Interviewer: The target is an LprI family lysozyme inhibitor protein from Priestia megaterium: MDTQTKASEVQPVNDQIDGDRRQASGANYQMWDKVLNDIYGELKNQLPASEMNDLKIKQRQWIKDRDAASQKELKEAGGGTLAYAEEARILHEMTRERCYELVTYYMK

The starting binder is this nanobody, numbered sequentially along its chain: DVQLQESGGGLVQAGGSLRLSCAASGSTLRGAVAGWWRQAPGKEREFVARIINSVDIALADSVKGRFTISIDSAENTLALQMNRLKPEDTAVYYCFALDNGWYWGQGTQVTVSS

In silico complex, binder last:
Amino acid sequence: MDTQTKASEVQPVNDQIDGDRRQASGANYQMWDKVLNDIYGELKNQLPASEMNDLKIKQRQWIKDRDAASQKELKEAGGGTLAYAEEARILHEMTRERCYELVTYYMK
Amino acid sequence: DVQLQESGGGLVQAGGSLRLSCAASGSTLRGAVAGWWRQAPGKEREFVARIINSVDIALADSVKGRFTISIDSAENTLALQMNRLKPEDTAVYYCFALDNGWYWGQGTQVTVSS
């Protein structure tokens, strides 16, 4: 988007860099979200029913917490391309971390 | 991207031993999660063992005391030493890694005859 700067095109590079960061973080989030779902599916096939029920409850709460954290970051950054890049980064990093938590706590 | 290649499977008599290896490229296993799952014919895939950052080891209850997992950092390979093998250990064994993605090898067949 190279036509929206304060003096038309004055800072298209900065907007491009922020857009690239958001796109990269968004792709990383989607990849880790798929990984998270794959790990969850493997655990569903292996965990005892009672432990799996507990994980299901925790995972639902974790999703709410992740979504709340990313929305808080979006609001605090004030909108615009940079704010969406920070939102995507939070989604990515929290989802990646959760994948490692599931492996650590449940693949034993 | 990460690629994983298993080797070392084969046919062995009950009570025997095998050592599986998993060669990794595109990932440094020392700093990753790596491990093994297995799938017997007609059964769901099951967890065998994993190692995190080369130090945090977990093994499935069914293999504790018989299997050992390790990483050779110099060769960037994951190993599974399998001792006192039982017919119930017969399966395709898959190497996996979690390192900027979730990756699987193609599997190696282990067959334990009674």

Designer: All the structures and binding effects we discuss are computed predictions, not measurements.

Interviewer: The first step is F96M+L98I, in the binder's CDR3 loop. Phe96 grazes the target's Met107, while Leu98 rests against the target's Trp32 and Tyr100, with a backbone hydrogen bond to the latter. Would swapping in this pair be an upgrade for binding?

Designer: Yes, a predicted upgrade, and it becomes the current lead. Met96 still only grazes Met107. Ile98 keeps Trp32 and trades Tyr100 for the target's Ile39. The binder's Ile52 gains target Tyr100 and Val103, and its Asn100 hydrogen-bonds to Trp32, though its Trp102 loses target Val35. Isoleucine's branching may suit this helical surface, but neither substitution is tested alone.

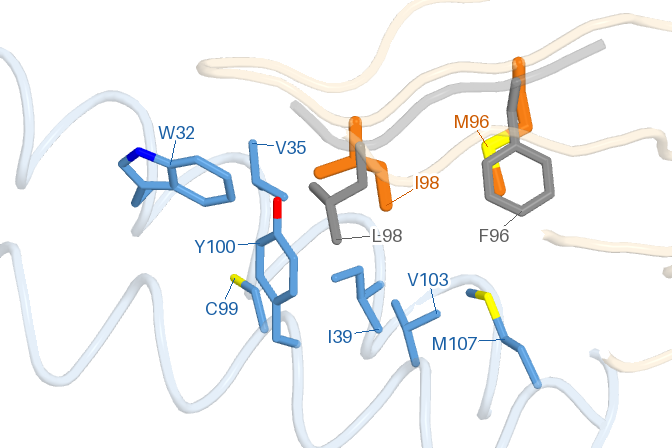
F96M+L98I near target Trp32, Ile39, Tyr100 and Met107, with old side chains gray, new ones orange and target residues blue. Dashes in these pictures mark polar contacts in a single prediction; some don't hold up in repeat predictions, and the text doesn't count them.

Interviewer: Also in CDR3, Asp99 brushes the target's Trp32, while Asn100 hydrogen-bonds to it and lies against target Met31. Does D99W+N100L weaken or strengthen the association?

Designer: It weakens it in the prediction, so the lead stands. Trp99 finds no steady partner, and Leu100 keeps Met31 without the hydrogen bond. A large ring with nothing to cover may be a liability, though the two effects aren't separated.

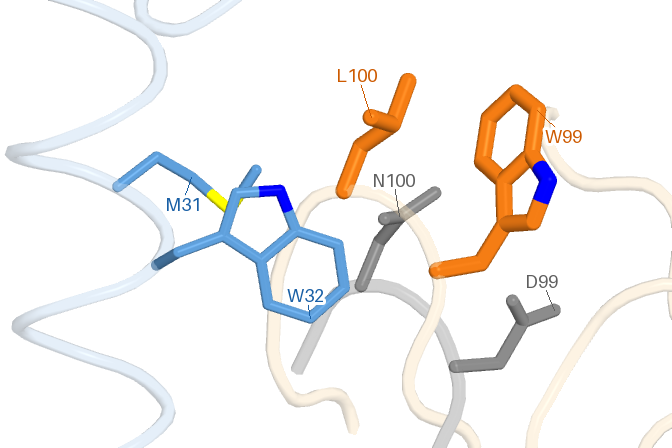
D99W+N100L beside target Met31 and Trp32.

Interviewer: Val33, in CDR1, sits against the target's Tyr100 and Val103, and the binder's Asn100 still meets target Met31 and Trp32. Does V33I+N100L leave affinity intact?

Designer: Predicted affinity actually increases, and both substitutions join the current lead. Ile33 keeps the same partners, Leu100 settles against target Asn28, Met31 and Trp32, and the binder's Arg50 gains Val103. Fuller nonpolar packing plausibly repays the lost hydrogen bond, although I can't divide the credit.

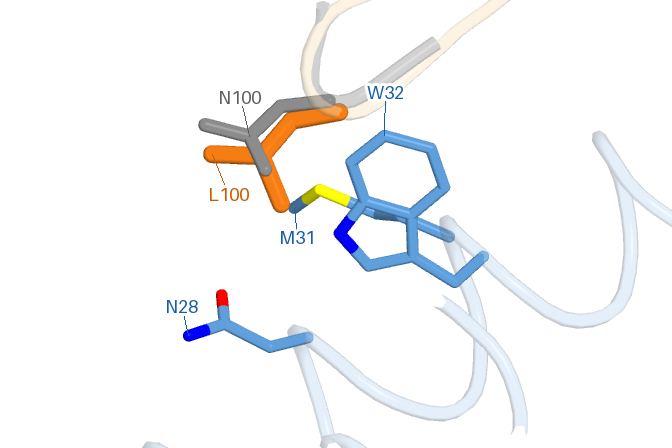
N100L beside target Asn28, Met31 and Trp32.

Interviewer: CDR3's Trp102 spans the target's Asp38, Ile39, Glu42 and Met107, while Asp99 only skims target Trp32. Could D99G+W102L cost the binder some of its grip?

Designer: Yes, the modelled grip loosens sharply. Leu102 makes only glancing contact with target Val35, Asp38 and Ile39, as Gly99 does with Met31 and Trp32. The binder's Ile98 gains Val35, but its Leu100 loses Trp32. Leucine is probably too small to replace the indole ring, and glycine may also slacken the loop.

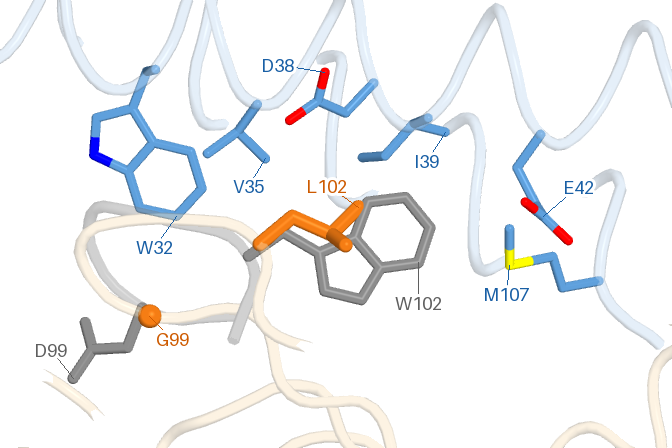
D99G+W102L with target Trp32, Asp38, Ile39, Glu42 and Met107.

Interviewer: In CDR1, Gly31 just reaches the target's Tyr100, and Ile33 leans on both that ring and target Val103. Would G31L+I33P make binding worse or better?

Designer: Worse, as computed. Leu31 forms a backbone hydrogen bond to Tyr100, and Pro33 retains that tyrosine but loses Val103. Proline may cover less of this hydrophobic patch while constraining the backbone.

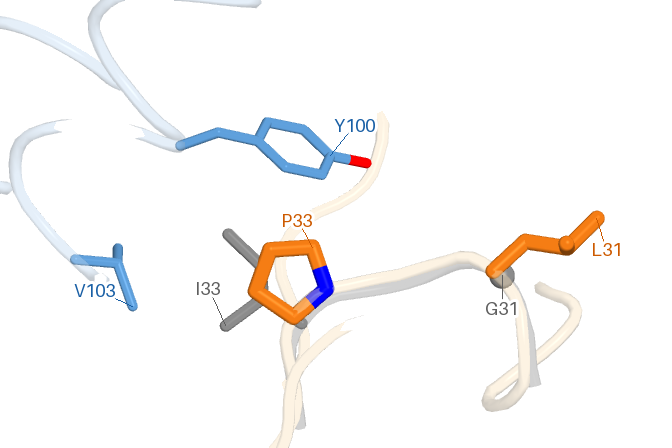
G31L+I33P beside target Tyr100 and Val103.

Interviewer: CDR3's Leu100 covers target Asn28, Met31 and Trp32, and its neighbor Gly101 brushes target Val35. Suppose someone swapped in L100P+G101N. Would that be an upgrade?

Designer: No, a large predicted downgrade. Pro100 keeps Met31 and Trp32 but loses Asn28, Asn101 meets Met31, and the binder's Ile98 gains Val35. Those contacts hardly explain such a drop. Adding proline while removing a flexible glycine may strain the loop.

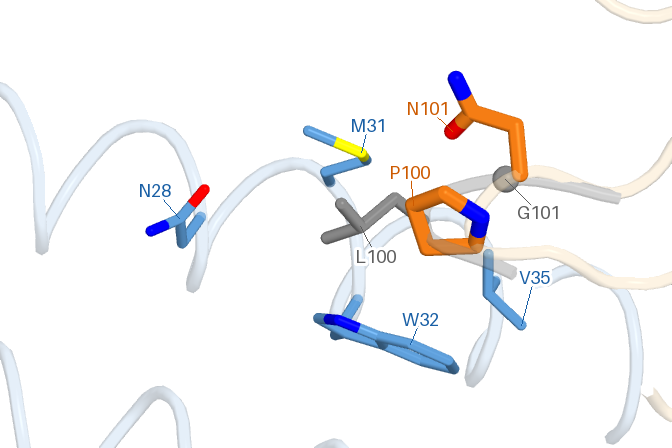
L100P+G101N with target Asn28, Met31, Trp32 and Val35.

Interviewer: I33V+W102L shrinks the binder's side chains on two target patches, Tyr100 and Val103 for Ile33, and Asp38, Ile39, Glu42 and Met107 for Trp102. Does it weaken or strengthen the association?

Designer: It is expected to weaken it greatly. Val33 holds only Tyr100, the binder's Arg50 also loses Val103, and Leu102 merely skims target Val35, Asp38 and Ile39. Both steps containing W102L fare badly, which points to the tryptophan without isolating it.

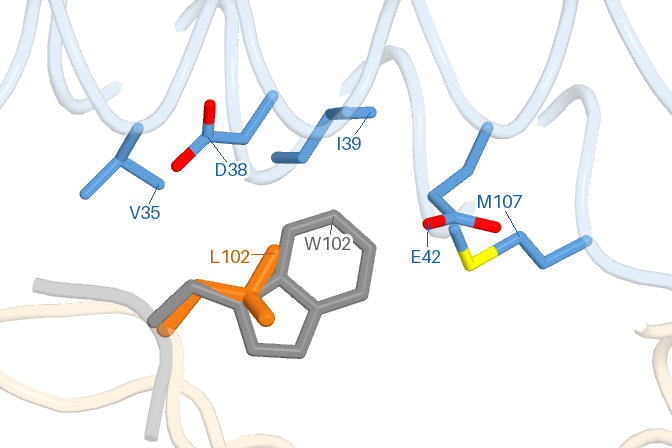
W102L with target Val35, Asp38, Ile39, Glu42 and Met107.

Interviewer: The binder's Ile98 nestles against target Trp32 and Ile39, next to the patch under its Trp102. Does I98F+W102Y leave affinity intact?

Designer: No, predicted affinity drops steeply. No reliable bound arrangement emerges, so I can't describe new contacts. Phenylalanine might crowd the space isoleucine fills, and tyrosine offers less surface than tryptophan, but that is conjecture.

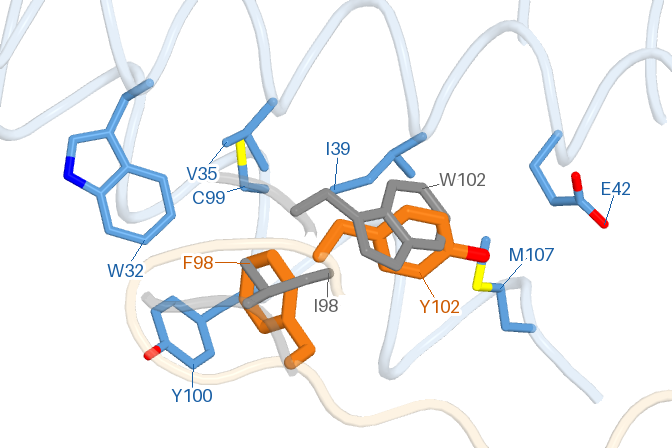
I98F+W102Y with target Trp32, Ile39, Glu42 and Met107.

Interviewer: Asp56, in CDR2, lightly touches target Thr104, and the binder's Leu100 lies across target Asn28, Met31 and Trp32. Could D56P+L100K cost some grip?

Designer: Yes, the computed grip loosens. Pro56 has no lasting contact, and Lys100 keeps Met31 and Trp32 but not Asn28. The binder's Gly31 gains backbone hydrogen bonds to target Arg96 and Tyr100, and its Arg50 adds packing against target Met107. However, framework Trp37 loses target Glu42, Gln46 and Met107, which may outweigh those gains.

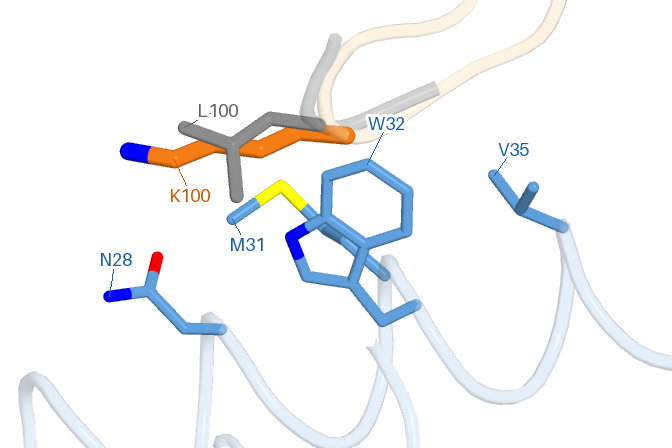
L100K beside target Asn28, Met31 and Trp32.

Interviewer: G31V+I98L replaces the binder's Gly31, at the edge of target Tyr100, and Ile98, on target Trp32 and Ile39. Hypothetically, would binding be worse or better?

Designer: Much worse, by prediction. Val31 has no stable partner, and Leu98 keeps Trp32 but leaves Ile39 for target Tyr100 and Val103. Some contacts appear elsewhere, but the binder's Trp37 loses target Glu42 and Gln46, and its Arg50 loses Val103. This fits the first step's hint that isoleucine seats CDR3 better, though Val31 may share the blame.

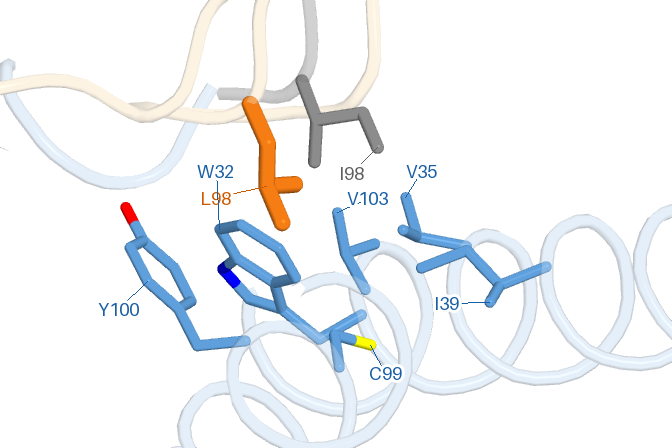
I98L among target Trp32, Ile39, Tyr100 and Val103.

Interviewer: CDR2's Arg50 rests on target Val103 and hydrogen-bonds to the target backbone at Thr104 and Met107. The binder's Gly31 grazes target Tyr100. Would swapping in G31S+R50L be an upgrade?

Designer: No, a modelled downgrade, and the binder sits differently. Ser31 makes no consistent contact, while Leu50 lies against Tyr100 and Val103. Leucine's side chain cannot donate hydrogen bonds, so an anchor that orients the binder is probably lost.

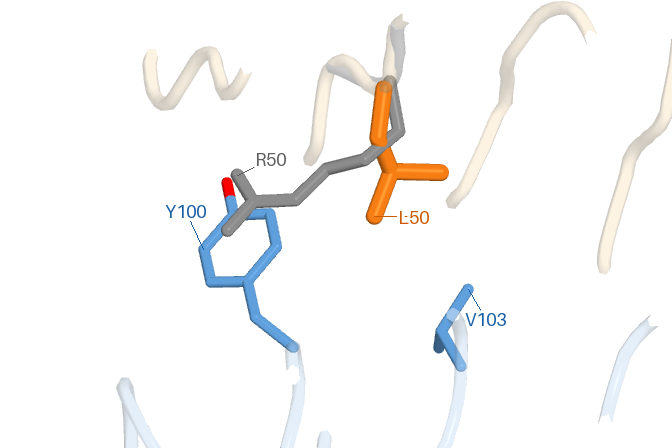
R50L near target Tyr100 and Val103, with the old binder laid onto the new pose.

Interviewer: R50I+A58E replaces that arginine, with its bonds to the target backbone, and CDR2's Ala58, which sits against target Lys108. Does it weaken or strengthen the association?

Designer: It weakens the predicted association substantially, again with an altered binding position. Ile50 meets target Tyr100 and Val103, and Glu58 lands on Tyr100 instead of pairing with Lys108. Nonpolar contact seems a poor replacement for arginine's hydrogen bonds, and a nearby opposite charge doesn't guarantee a salt bridge.

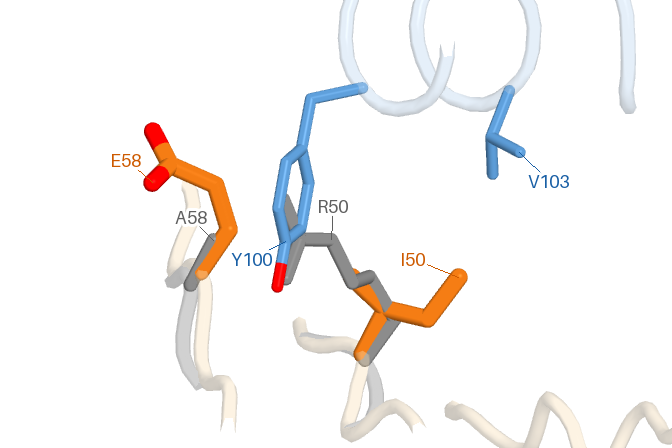
R50I+A58E near target Tyr100 and Val103, with the old binder superimposed on the new pose.

Interviewer: Take the binder's Arg50, at target Val103, Thr104 and Met107, and its Leu100, at target Asn28, Met31 and Trp32. Does R50Q+L100N leave affinity intact?

Designer: No, computed affinity falls a long way. Gln50 hydrogen-bonds to the backbone of Val103 and Met107, and Asn100 exchanges leucine's packing for a hydrogen bond to Trp32. In the framework, Trp37 and Arg45 lose target Gln46, and Phe47 loses Met107. The shorter, neutral glutamine may seat the binder less well, with Asn100 possibly adding to the cost.

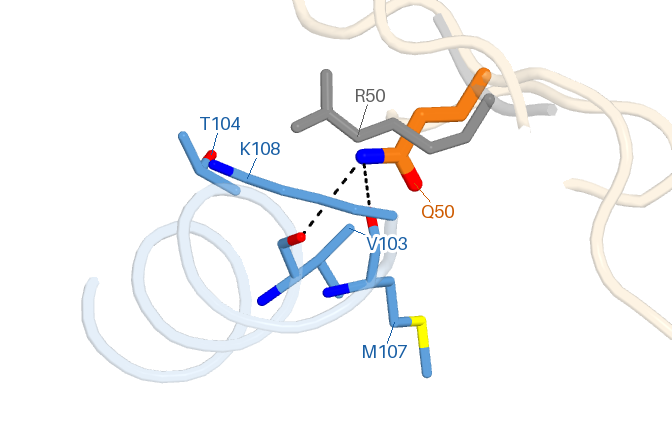
R50Q beside target Val103, Thr104, Met107 and Lys108.

Interviewer: CDR2's Asp56 and Leu59 only brush the target's Thr104 and Lys108, respectively. Could D56Y+L59S cost any grip?

Designer: Yes, the predicted grip loosens considerably. Neither new residue holds a target contact. The binder's Gly31 gains a backbone hydrogen bond to target Tyr100, but its Trp37 loses target Glu42, Gln46 and Met107. The faint original contacts don't explain this, so the effect may be indirect.

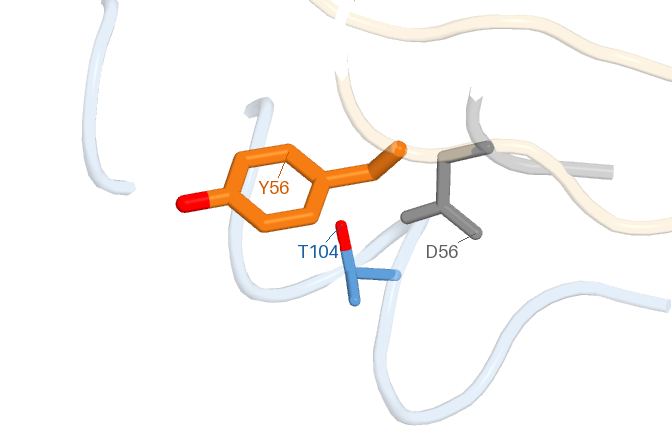
D56Y near target Thr104.

Interviewer: Also in CDR2, Ile52 fits against target Tyr100, Val103 and Thr104, while Leu59 skims target Lys108. Would I52L+L59F make binding worse or better?

Designer: Worse, in the model. Leu52 keeps Tyr100 and Val103 but loses Thr104, Phe59 still only skims Lys108, and the binder's Trp37 loses target Gln46. The position of the side chain's branch may matter at 52 as well.

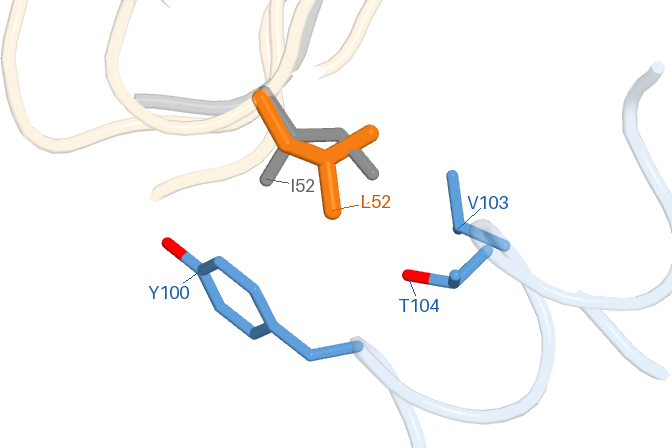
I52L beside target Tyr100, Val103 and Thr104.

Interviewer: Suppose someone swapped in D56W+I98F, replacing the binder's Asp56, at the fringe of target Thr104, and Ile98, against target Trp32 and Ile39. Is that an upgrade?

Designer: No, a severe predicted downgrade, with the binder's placement too uncertain to assign contacts. Both variants carrying I98F end this way, suggesting the ring fits poorly, although it never appears alone.

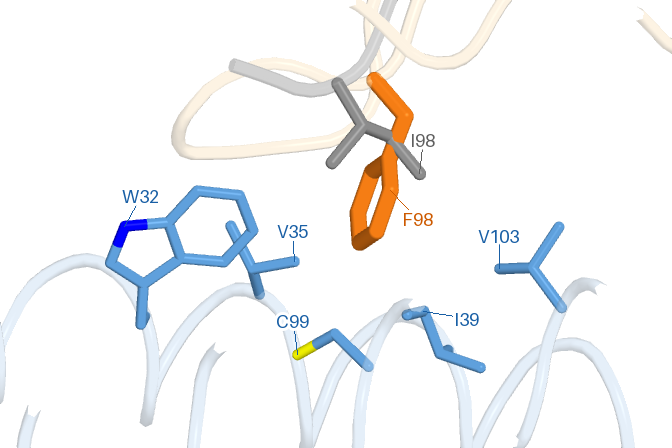
I98F among target Trp32, Val35, Ile39 and Val103.

Interviewer: The binder's Arg50 and Ile52 together engage target Tyr100, Val103, Thr104 and Met107. Does R50L+I52L weaken or strengthen the association?

Designer: The computed association is far weaker, and no trustworthy pose emerges. Removing arginine's hydrogen bonding while reshaping its hydrophobic neighbor may leave CDR2 too little to hold on to.

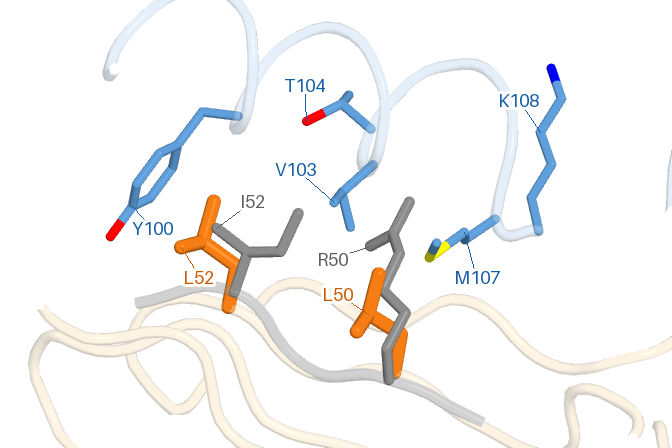
R50L+I52L near target Tyr100, Val103, Thr104 and Met107, with the variant laid onto the earlier design's pose.

Interviewer: Which design is best overall?

Designer: The lead from the third step, carrying V33I+F96M+L98I+N100L. It is predicted to bind far better than the starting nanobody, with moderate confidence in its interface. Its sequence is: DVQLQESGGGLVQAGGSLRLSCAASGSTLRGAIAGWWRQAPGKEREFVARIINSVDIALADSVKGRFTISIDSAENTLALQMNRLKPEDTAVYYCMAIDLGWYWGQGTQVTVSS

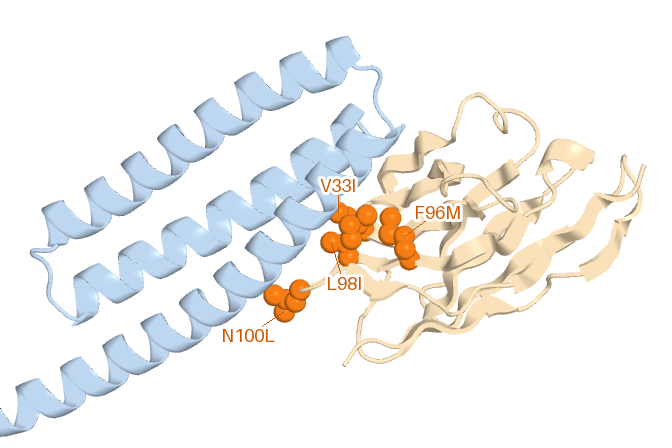
The final complex, with the target pale blue, the binder pale orange and side chains that differ from the start as orange spheres.

Interviewer: So what does this target want from a binder?

Designer: The predictions favor closely fitted hydrophobic side chains over its helices, though paired substitutions make each preference an inference. In CDR3, that means isoleucine at 98 for target Trp32 and Ile39, leucine at 100 for target Asn28, Met31 and Trp32, and a broad tryptophan at 102 for target Asp38, Ile39, Glu42 and Met107. Isoleucines at binder positions 33 and 52 cover target Tyr100 and Val103.

They also favor keeping the binder's Arg50, which hydrogen-bonds to the backbone near the target's C-terminus. The best model retains a salt bridge from framework Arg45 to target Glu42, and the binder's Trp37, Phe47 and Ala58 between them cover target Glu42, Gln46, Met107 and Lys108.

On the binder, the predictions discourage replacing Arg50, shrinking Trp102, placing phenylalanine at 98 and adding loop prolines. Even lightly touching positions deserve caution, since every variant that changes 31, 56, 59, 99 or 101 is predicted to bind less well.